Designing an antibody Fv against an archaeal TusA family sulfurtransferase

The target is a sulfurtransferase of the TusA family, from Archaea.

Target sequence: MVEVLDCKGMMCPMPIVQLAKKMRTMKVGDELELLSDDVGSREDVPSWCQRTGNQLVEAKESGGVFSYRIRKLK

Starting Fv, numbered sequentially along each chain: VH: QVQLKESGPGLVAPSQSLSITCTVSGFSSTDSLDNWIRQPPGKGLEWLGMIDSKDKTAYNSALKSRLSITKDNSKSQVFLKMNSLQTDDTARYYCARRVFNYLSTGIGDYWGQGTLVTVSA VL: DIQMTQTTSSLSASLGDRVTISCRASHDIDVFLNWYQQKPDGTLKLLIYYADRLYSGVPSRFSGSGSGTDYSLTISNLEQEDVATYFCQQLYDLPFTFGGGTKLEIK

Predicted starting complex, target first:
């Protein structure tokens, strides 16, 4: 089951910081879903994944809410 | 071409309030994150706070009781207010805007030239 | 607060040199680090974000590296226009603190 990290209502860069903090508690191979309504996440999430070596599996947008499915690889 | 310009009082007496206006021109997007930063003469940079496109704010906790950041989107202006000024509030005050570029990639990051505010009797 | 330390406050180098400026965080900041250039006239510009991502329009002779607590800015093939003070900034925890700056001069 993919755990949901709900960061709606947070301003940039706080959703990505919460992602980073949550990833520290996860095991390699685990996935989570990050929810954000901050438009900055559209740049921040791919950039963070690339810099840290984690996988952005899927990104979706609906109704001003962005959903990112991320797999821990390191 | 995005440009930011700070407009402030120059000289302010201790215990009074500071108001600085950041006027943004050439900007076509409403999705921005605006920051205020200051630099005392000969010293480093201090982050003061920020406001986003939904009017959410965050402040440097050391200064929070004295700071207010607001904006007027109809005038493309962002405002910094700081109360109870002291001489160690003398600094160059900068506004900076981060925009999320929708054309191709990445971000836009823009700074004003800064305005010097001197707090002196 | 997260303390950002740039232990070298100033350095001198020759045109064409490769220089490296260090920045250390008191806590792990997980690549949430920007680099800025401040020209002598006070003008500030973003160079690097997320520790190693080059901002649009910045010359490729600028590069960033590091993770955790240790970060670096490298300037290759130093040019006269690179005379400036360079600041790191963490964006991991409020307040978003800056390093003390490193002033670069051409000898």
């Amino acid at each position: 089951m993919v755990e949901v990290l709900d960061c709606k209502g947070m301003m940039c860069p706080m959703p990505i910081v919460q992602l980073a903090k949550k990833m520290r508690t996860m095991k390699v191979g685990d996935e989570l879903e990050l929810l954000s309504d901050d438009v900055g996440s559209r740049e921040d999430v791919p950039s963070w994944c690339q810099r840290t070596g984690n996988q952005l599996v899927e990104a979706k947008e609906s109704g001003g809410v962005f959903s990112y499915r991320i797999r821990k690889l390191k | 071409q995005v440009q930011l310009k700070e407009s402030g009082p120059g000289l302010v007496a201790p215990s009074q309030s500071l108001s600085i206006t950041c006027t943004v021109s050439g900007f076509s997007s409403t999705d921005s994150l605006d920051n205020w930063i200051r630099q005392p003469p000969g010293k480093g940079l201090e982050w003061l706070g920020m406001i986003d496109s939904k009017d959410k704010t965050a402040y440097n906790s050391a200064l929070k009781s004295r700071l207010s950041i607001t904006k007027d989107n109809s005038k493309s202006q962002v405002f910094l207010k700081m109360n109870s000024l002291q001489t160690d509030d003398t600094a160059r005050y900068y506004c900076a805007r981060r925009v999320f570029n929708y054309l191709s990639t990445g971000i836009g990051d823009y700074w004003g030239q800064g305005t010097l505010v001197t707090v002196s009797a | 607060d997260i303390q950002m330390t740039q232990t070298t406050s100033s350095l001198s180098a020759s045109l064409g040199d490769r220089v490296t400026i260090s920045c250390r965080a008191s806590h792990d900041i997980d690549v949430f680090l920007n680099w800025y250039q401040q020209k002598p006239d006070g003008t500030l510009k973003l160079l690097i974000y997320y520790a190693d991502r080059l901002y649009s329009g910045v010359p490729s002779r600028f590069s960033g590296s590091g993770s955790g607590t240790d970060y670096s800015l490298t300037i290759s093939n130093l040019e006269q226009e690179d005379v400036a003070t360079y600041f790191c900034q963490q964006l991991y925890d409020l307040p978003f603190t800056f390093g003390g700056g490193t002033k670069l001069e051409i000898k």

All structures and binding outcomes here come from computer predictions, not from measurements.

Mutant 1. VL Phe32 rests against Ile16, Val17, Ala20 and Trp48 of the target. What happens with VL F32S? Prediction: binding is greatly reduced. The mutant cannot be placed reliably on the target, probably because a small, polar serine leaves this hydrophobic patch uncovered.

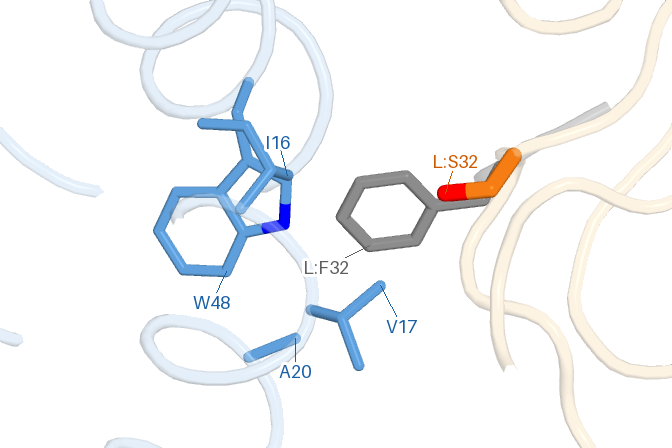
VL F32S near target Ile16, Val17, Ala20 and Trp48, with the old side chain gray, the new one orange and target residues blue. Dashes in these pictures mark polar contacts in a single prediction; the text goes by what most predictions agree on, which may be fewer bonds.

Mutant 2. How does VL F32H fare, with a different ring facing the same patch? Prediction: it also ranks far worse than the starting design. Again no dependable pose emerges. Histidine is smaller and more polar than phenylalanine, so both results suggest a need for nonpolar bulk.

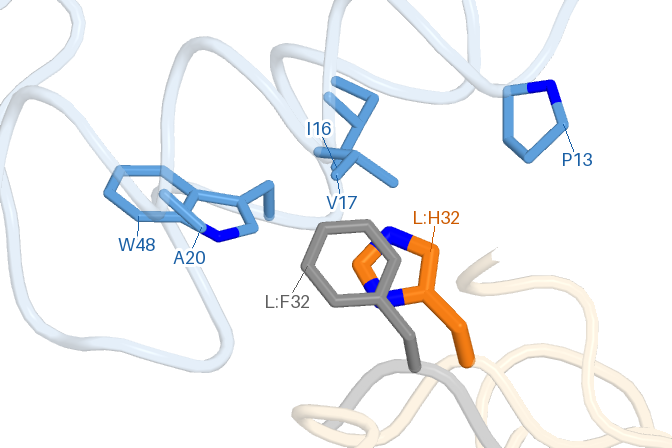
VL F32H near target Pro13, Ile16, Val17, Ala20 and Trp48.

Mutant 3. VL Asp30 forms a hydrogen bond with target Trp48. What comes of VL D30N, which keeps the shape and removes the charge? Prediction: the mutation is very harmful. The asparagine only grazes target Ala20 and Trp48, VL Phe32 leaves Ala20, and VL Asp93 loses its salt bridge to target Lys21. The charge may help seat this loop, since a carboxylate accepts hydrogen bonds more strongly than an amide and target Arg24 lies nearby.

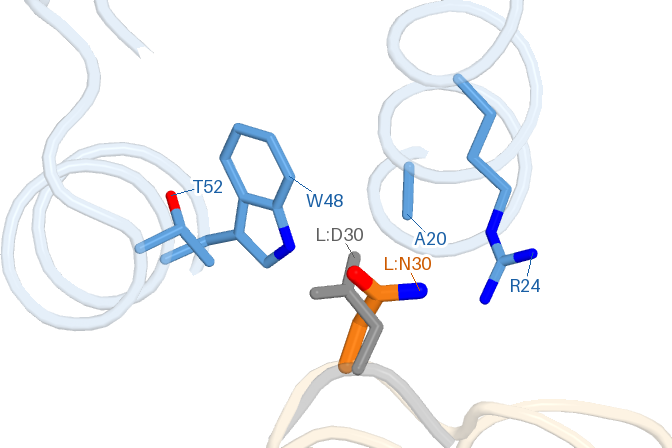
VL D30N near target Ala20, Arg24, Trp48 and Thr52.

Mutant 4. VH Ile107, in CDR-H3, lies against target Glu43. What does VH I107R do? Prediction: binding is improved, and this mutant becomes the running best. The arginine forms a salt bridge with Glu43, a plausible gain over a hydrocarbon beside an acid. VH Asn101 also reaches target Gly40 and Glu43, and VH Tyr102 meets target Pro13, although some packing elsewhere is lost.

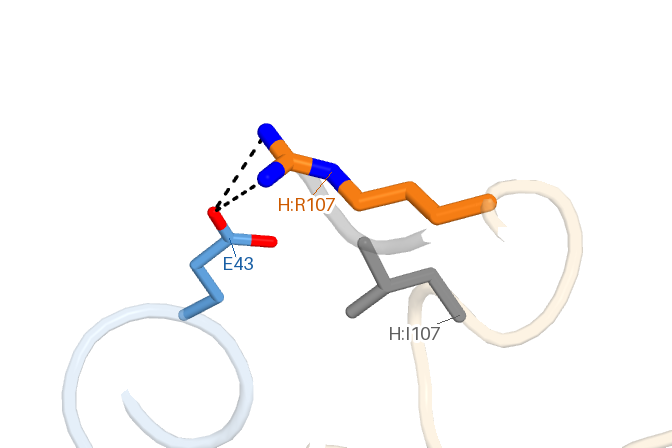
VH I107R beside target Glu43.

Mutant 5. VH Lys54 hydrogen-bonds to the backbone of target Asp37. VL Arg53 hydrogen-bonds to target Ser47 and sits near the like charge of target Arg51. How do VH K54R and VL R53T fare together? Prediction: the pair outperforms the running best in silico, and both are carried forward. VH Arg54 keeps the backbone bond, while VL Thr53 and the backbone of VH Leu103 now hydrogen-bond to Arg51. Relief of charge repulsion may outweigh the salt bridges lost at VL Asp52 and VL Asp93, but neither mutation can be credited alone.

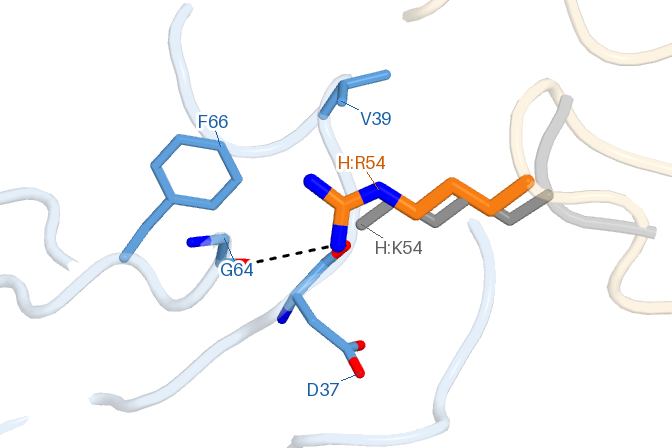
VH K54R near target Asp37, Val39, Gly64 and Phe66.

Mutant 6. VH Thr105 has no lasting contact with the target. Does VH T105I make a difference? Prediction: binding is unchanged, so the mutation is not kept. The isoleucine finds no partner either, and a new hydrogen bond from VH Ser104 to target Ser47 brings no evident gain.

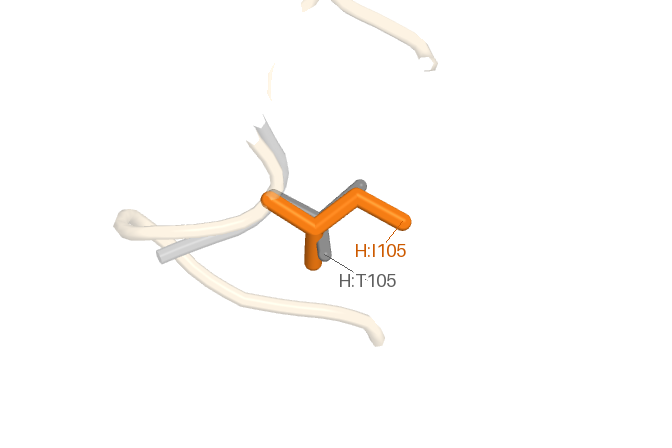
VH T105I, with no target residue close enough to draw.

Mutant 7. VH Asp52 touches target Met11 and lies near another acid, target Asp38. What is the effect of VH D52N? Prediction: it is harmless but no improvement, and the running best stays. The asparagine still touches Met11. Any relief of repulsion may be offset by VH Lys56 losing its salt bridge to target Asp37.

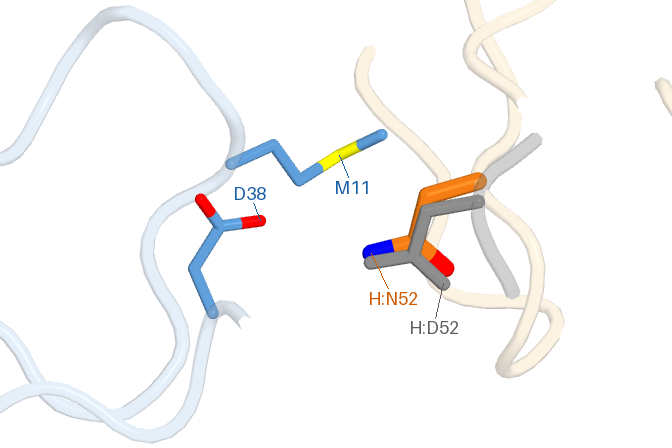
VH D52N near target Met11 and Asp38.

Mutant 8. VL Tyr92 leans on target Val17 and Lys21. Where does VL Y92V rank? Prediction: about level with the running best, which it does not replace. Valine keeps Val17 and gives up Lys21, while VH Arg54 gains target Val39 and VH Leu103 gains target Arg51. A smaller nonpolar side chain seems sufficient here.

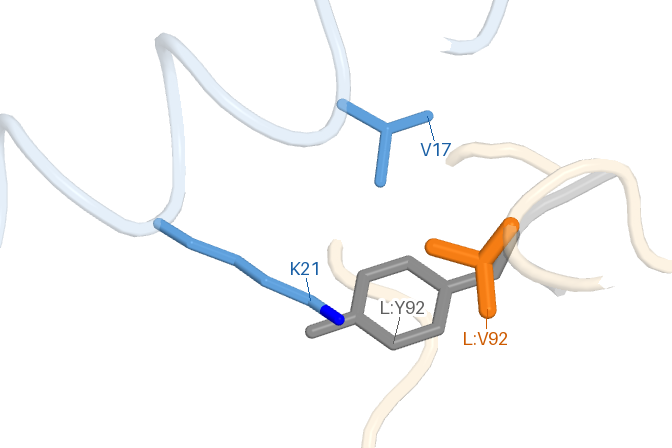
VL Y92V near target Val17 and Lys21.

Mutant 9. VH Thr57 only brushes target Met11. What follows from adding a charge with VH T57D? Prediction: binding is unchanged, and threonine stays. The aspartate is just as marginal, probably too peripheral for its charge to count.

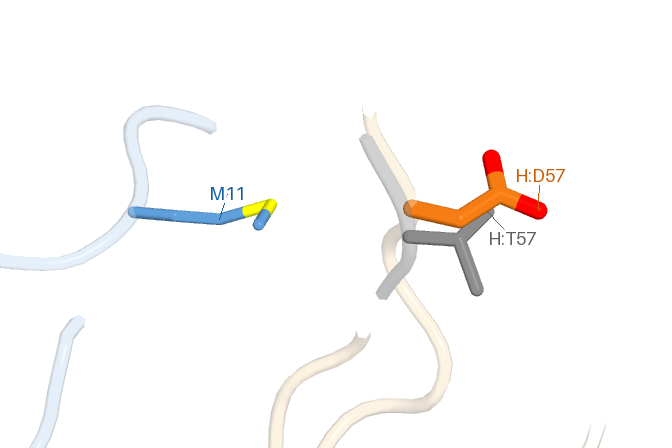
VH T57D near target Met11.

Mutant 10. VH Leu103 nestles against target Ile16, Asp44, Ser47 and Trp48, and its backbone hydrogen-bonds to target Asp44 and Arg51. VH Arg107 pairs with target Glu43. What do VH L103V and VH R107Y do together? Prediction: the mutant is a far poorer binder. Neither new residue holds on to the target, the pose moves, and VH Asn101 loses target Gly40 and Glu43. The shorter side chain, the missing charge or both could be responsible.

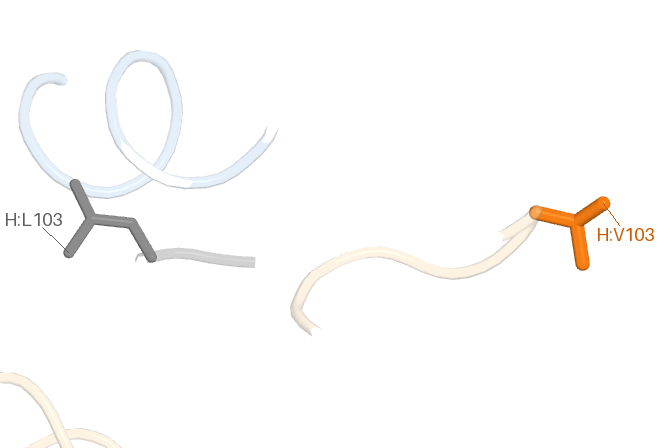
VH L103V, with the earlier binder overlaid on the new pose and no target residue close enough to draw.

Mutant 11. VH Asp52 still sits against target Met11, near target Asp38. How does VH D52S compare? Prediction: it ranks about the same and is not adopted. Serine retains Met11, VH Leu33 joins it there, and VL Asp93 regains its salt bridge to target Lys21. In this background, the charge at VH position 52 appears to matter little.

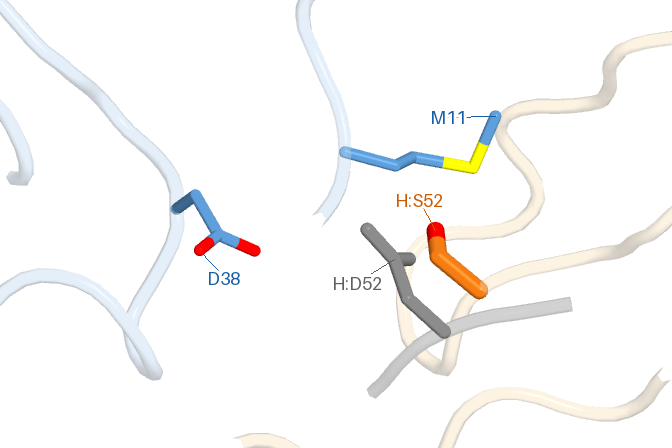
VH D52S near target Met11 and Asp38.

Mutant 12. VH Gly108 makes no stable contact with the target. What happens with VH G108K? Prediction: the mutation is helpful and joins the running best. The lysine does not engage the target itself, but VH Arg98 gains salt bridges to target Glu43 and Asp44, and VH Lys56 bonds to the backbone of target Gly9. VH Asn101 lets go of target Gly40 and Glu43, and VH Tyr102 of target Pro13. Replacing a flexible glycine may reshape CDR-H3, and the added charge may suit the acidic surface.

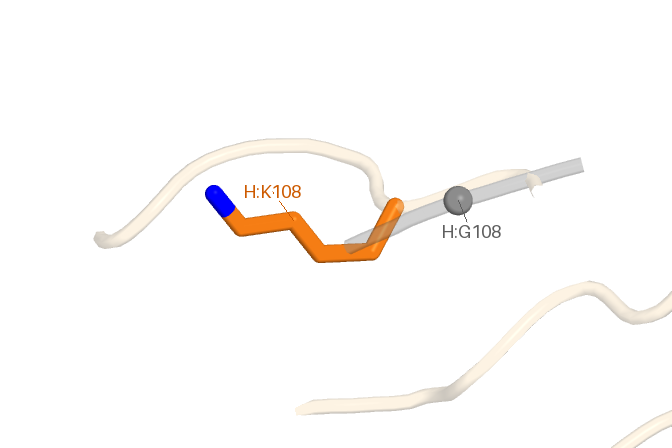
VH G108K, with no target residue close enough to draw.

Mutant 13. With VH Lys108 in place, VH Asp52 remains against target Met11 and near target Asp38. What does VH D52N do now? Prediction: it ranks worse and is dropped. The Met11 contact survives, but the pose shifts: VH Arg98 loses target Glu43, VH Arg54 stops packing against target Asp37, and VH Leu33 leaves target Cys12. Local contacts do not explain the difference from mutant 7, but the effect evidently depends on the background.

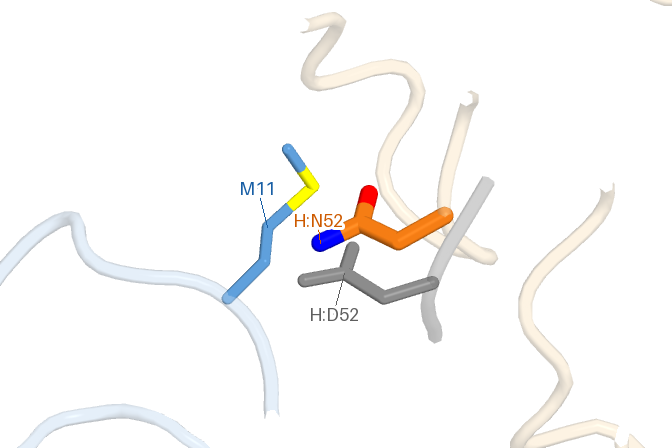
VH D52N beside target Met11.

Mutant 14. VH Ile51 skims target Met11, and VH Asn101 skims target Glu43. How does VH I51V combined with VH N101R perform? Prediction: it underperforms the running best in silico. The valine stays marginal and the arginine packs against Glu43, while VH Arg98 loses its salt bridges to target Glu43 and Asp44. The arginines may compete for one acidic patch, though the two mutations are not tested separately.

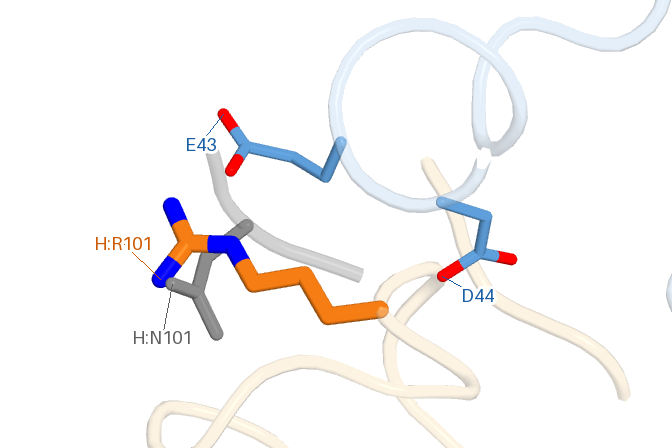
VH N101R near target Glu43 and Asp44, with the earlier binder overlaid on the new pose.

Mutant 15. VH Thr105 still has no firm partner on the target. What does VH T105I do in the present background? Prediction: it is harmless again, and again not kept. The isoleucine stays out of the interface, and VH Lys56 loses its bond to the backbone of target Gly9 at no apparent cost.

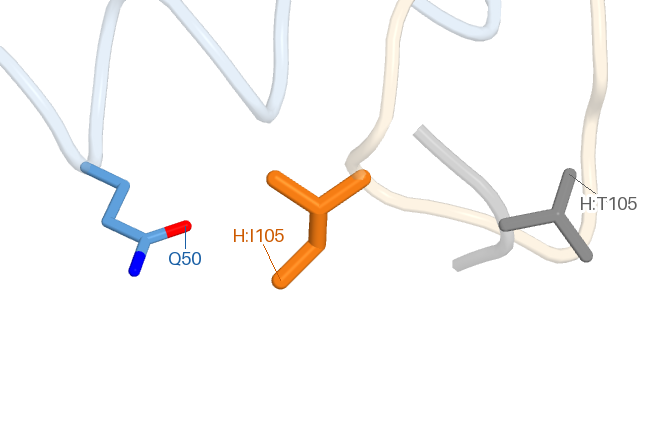
VH T105I near target Gln50, with the earlier binder overlaid on the new pose.

Mutant 16. In the running best, neither VH Leu103 nor VH Thr105 holds a contact with the target. What comes of VH L103G with VH T105I? Prediction: binding is unchanged, and the running best stands. Neither replacement engages the target. The leucine, well packed before mutant 10, seems dispensable in the loop's current arrangement.

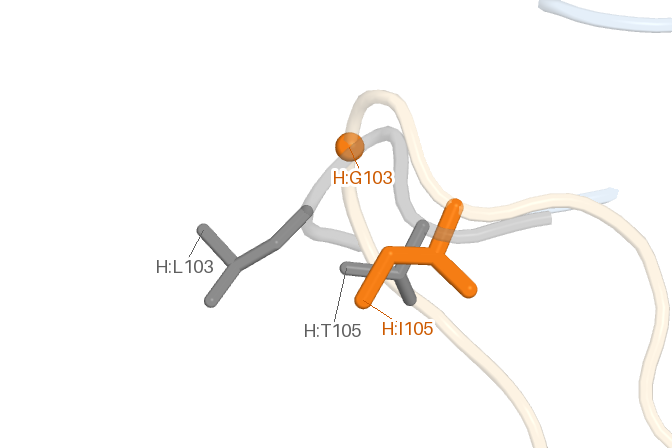
VH L103G and VH T105I, with no target residue close enough to draw.

Mutant 17. VL Val31 lightly touches target Arg51. What is the effect of VL V31D? Prediction: binding is reduced, so valine stays. No salt bridge to Arg51 forms. Instead the pose moves, with VH Asp31 leaving target Val39, VH Leu33 leaving target Cys12 and VH Arg98 losing target Glu43. A nearby opposite charge seems of little use unless the geometry lets the two pair.

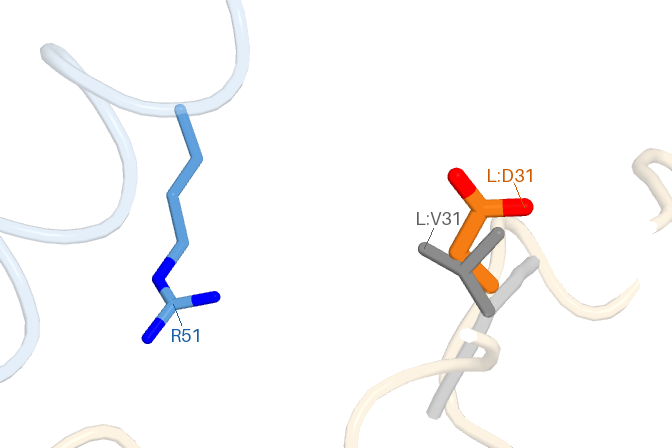
VL V31D near target Arg51.

Mutant 18. VH Arg98 forms salt bridges with target Glu43 and Asp44, and VL Tyr50 lies against target Arg51. How do VH R98Q and VL Y50K fare together? Prediction: the pair ranks far worse. The glutamine merely grazes target Cys12 and the lysine hardly meets Arg51, while CDR-H2 loses contacts with target Gly9 and Asp37. The lost salt bridges and a positive charge beside Arg51 are both plausible causes.

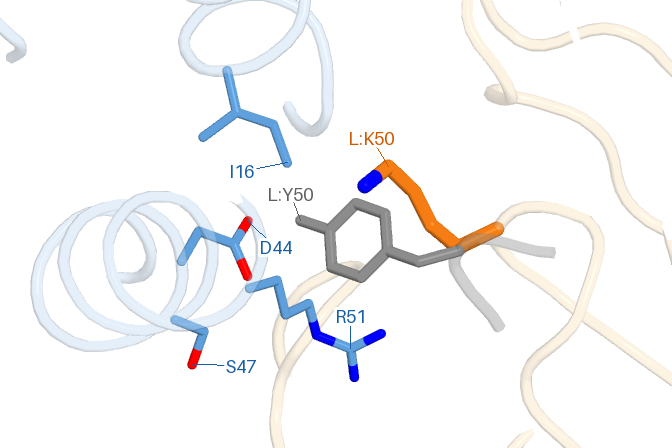
VL Y50K near target Ile16, Asp44, Ser47 and Arg51.

The best design overall is mutant 12, which carries VH K54R, VH I107R, VH G108K and VL R53T. It is a far better predicted binder than the starting design, and its interface is modelled with confidence.

Final Fv: VH: QVQLKESGPGLVAPSQSLSITCTVSGFSSTDSLDNWIRQPPGKGLEWLGMIDSRDKTAYNSALKSRLSITKDNSKSQVFLKMNSLQTDDTARYYCARRVFNYLSTGRKDYWGQGTLVTVSA VL: DIQMTQTTSSLSASLGDRVTISCRASHDIDVFLNWYQQKPDGTLKLLIYYADTLYSGVPSRFSGSGSGTDYSLTISNLEQEDVATYFCQQLYDLPFTFGGGTKLEIK

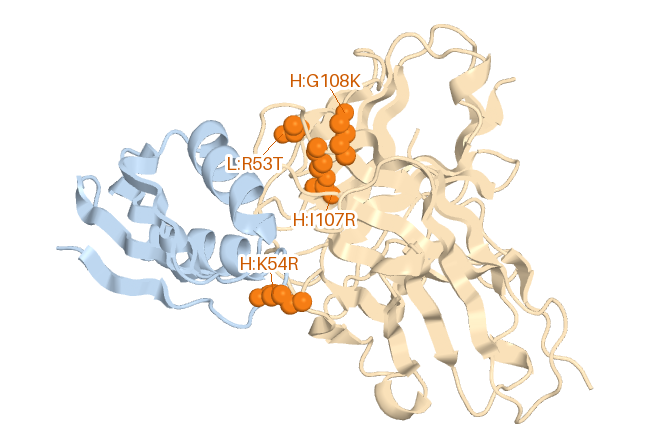
The final complex, with the target pale blue, the binder pale orange and the side chains that differ from the start shown as orange spheres.

What does this target want from a binder? The predictions favor a large nonpolar ring, VL Phe32, over target Ile16, Val17 and Ala20, with an acid at VL position 30, which in the final model joins VL Asp28 at target Arg24. Further packing comes from VL Phe96 on target Pro13 and Met14, VH Met50 on target Met11, and VH Leu33 and VH Phe100 on target Cys12, although those binder positions are not varied.

Toward the target's acids, the predictions favor positive side chains: VH Arg98 at Glu43 and Asp44, and VH Arg54 and VH Lys56 at Asp37. Arginine at VH position 107 and lysine at VH position 108 are also favored, perhaps indirectly, as neither is among the final contacts. Near target Arg51 they lean toward neutral residues such as VL Val31, VL Tyr50 and VL Thr53. VL position 92 and VH positions 57 and 105 tolerate the replacements tried.

The predictions argue against a polar residue at VL position 32, neutralizing VL Asp30, an acid at VL position 31, and changes that pull VH Arg98 from its partners. A mutation that looks harmless in one background, like VH D52N, needs checking again in the next.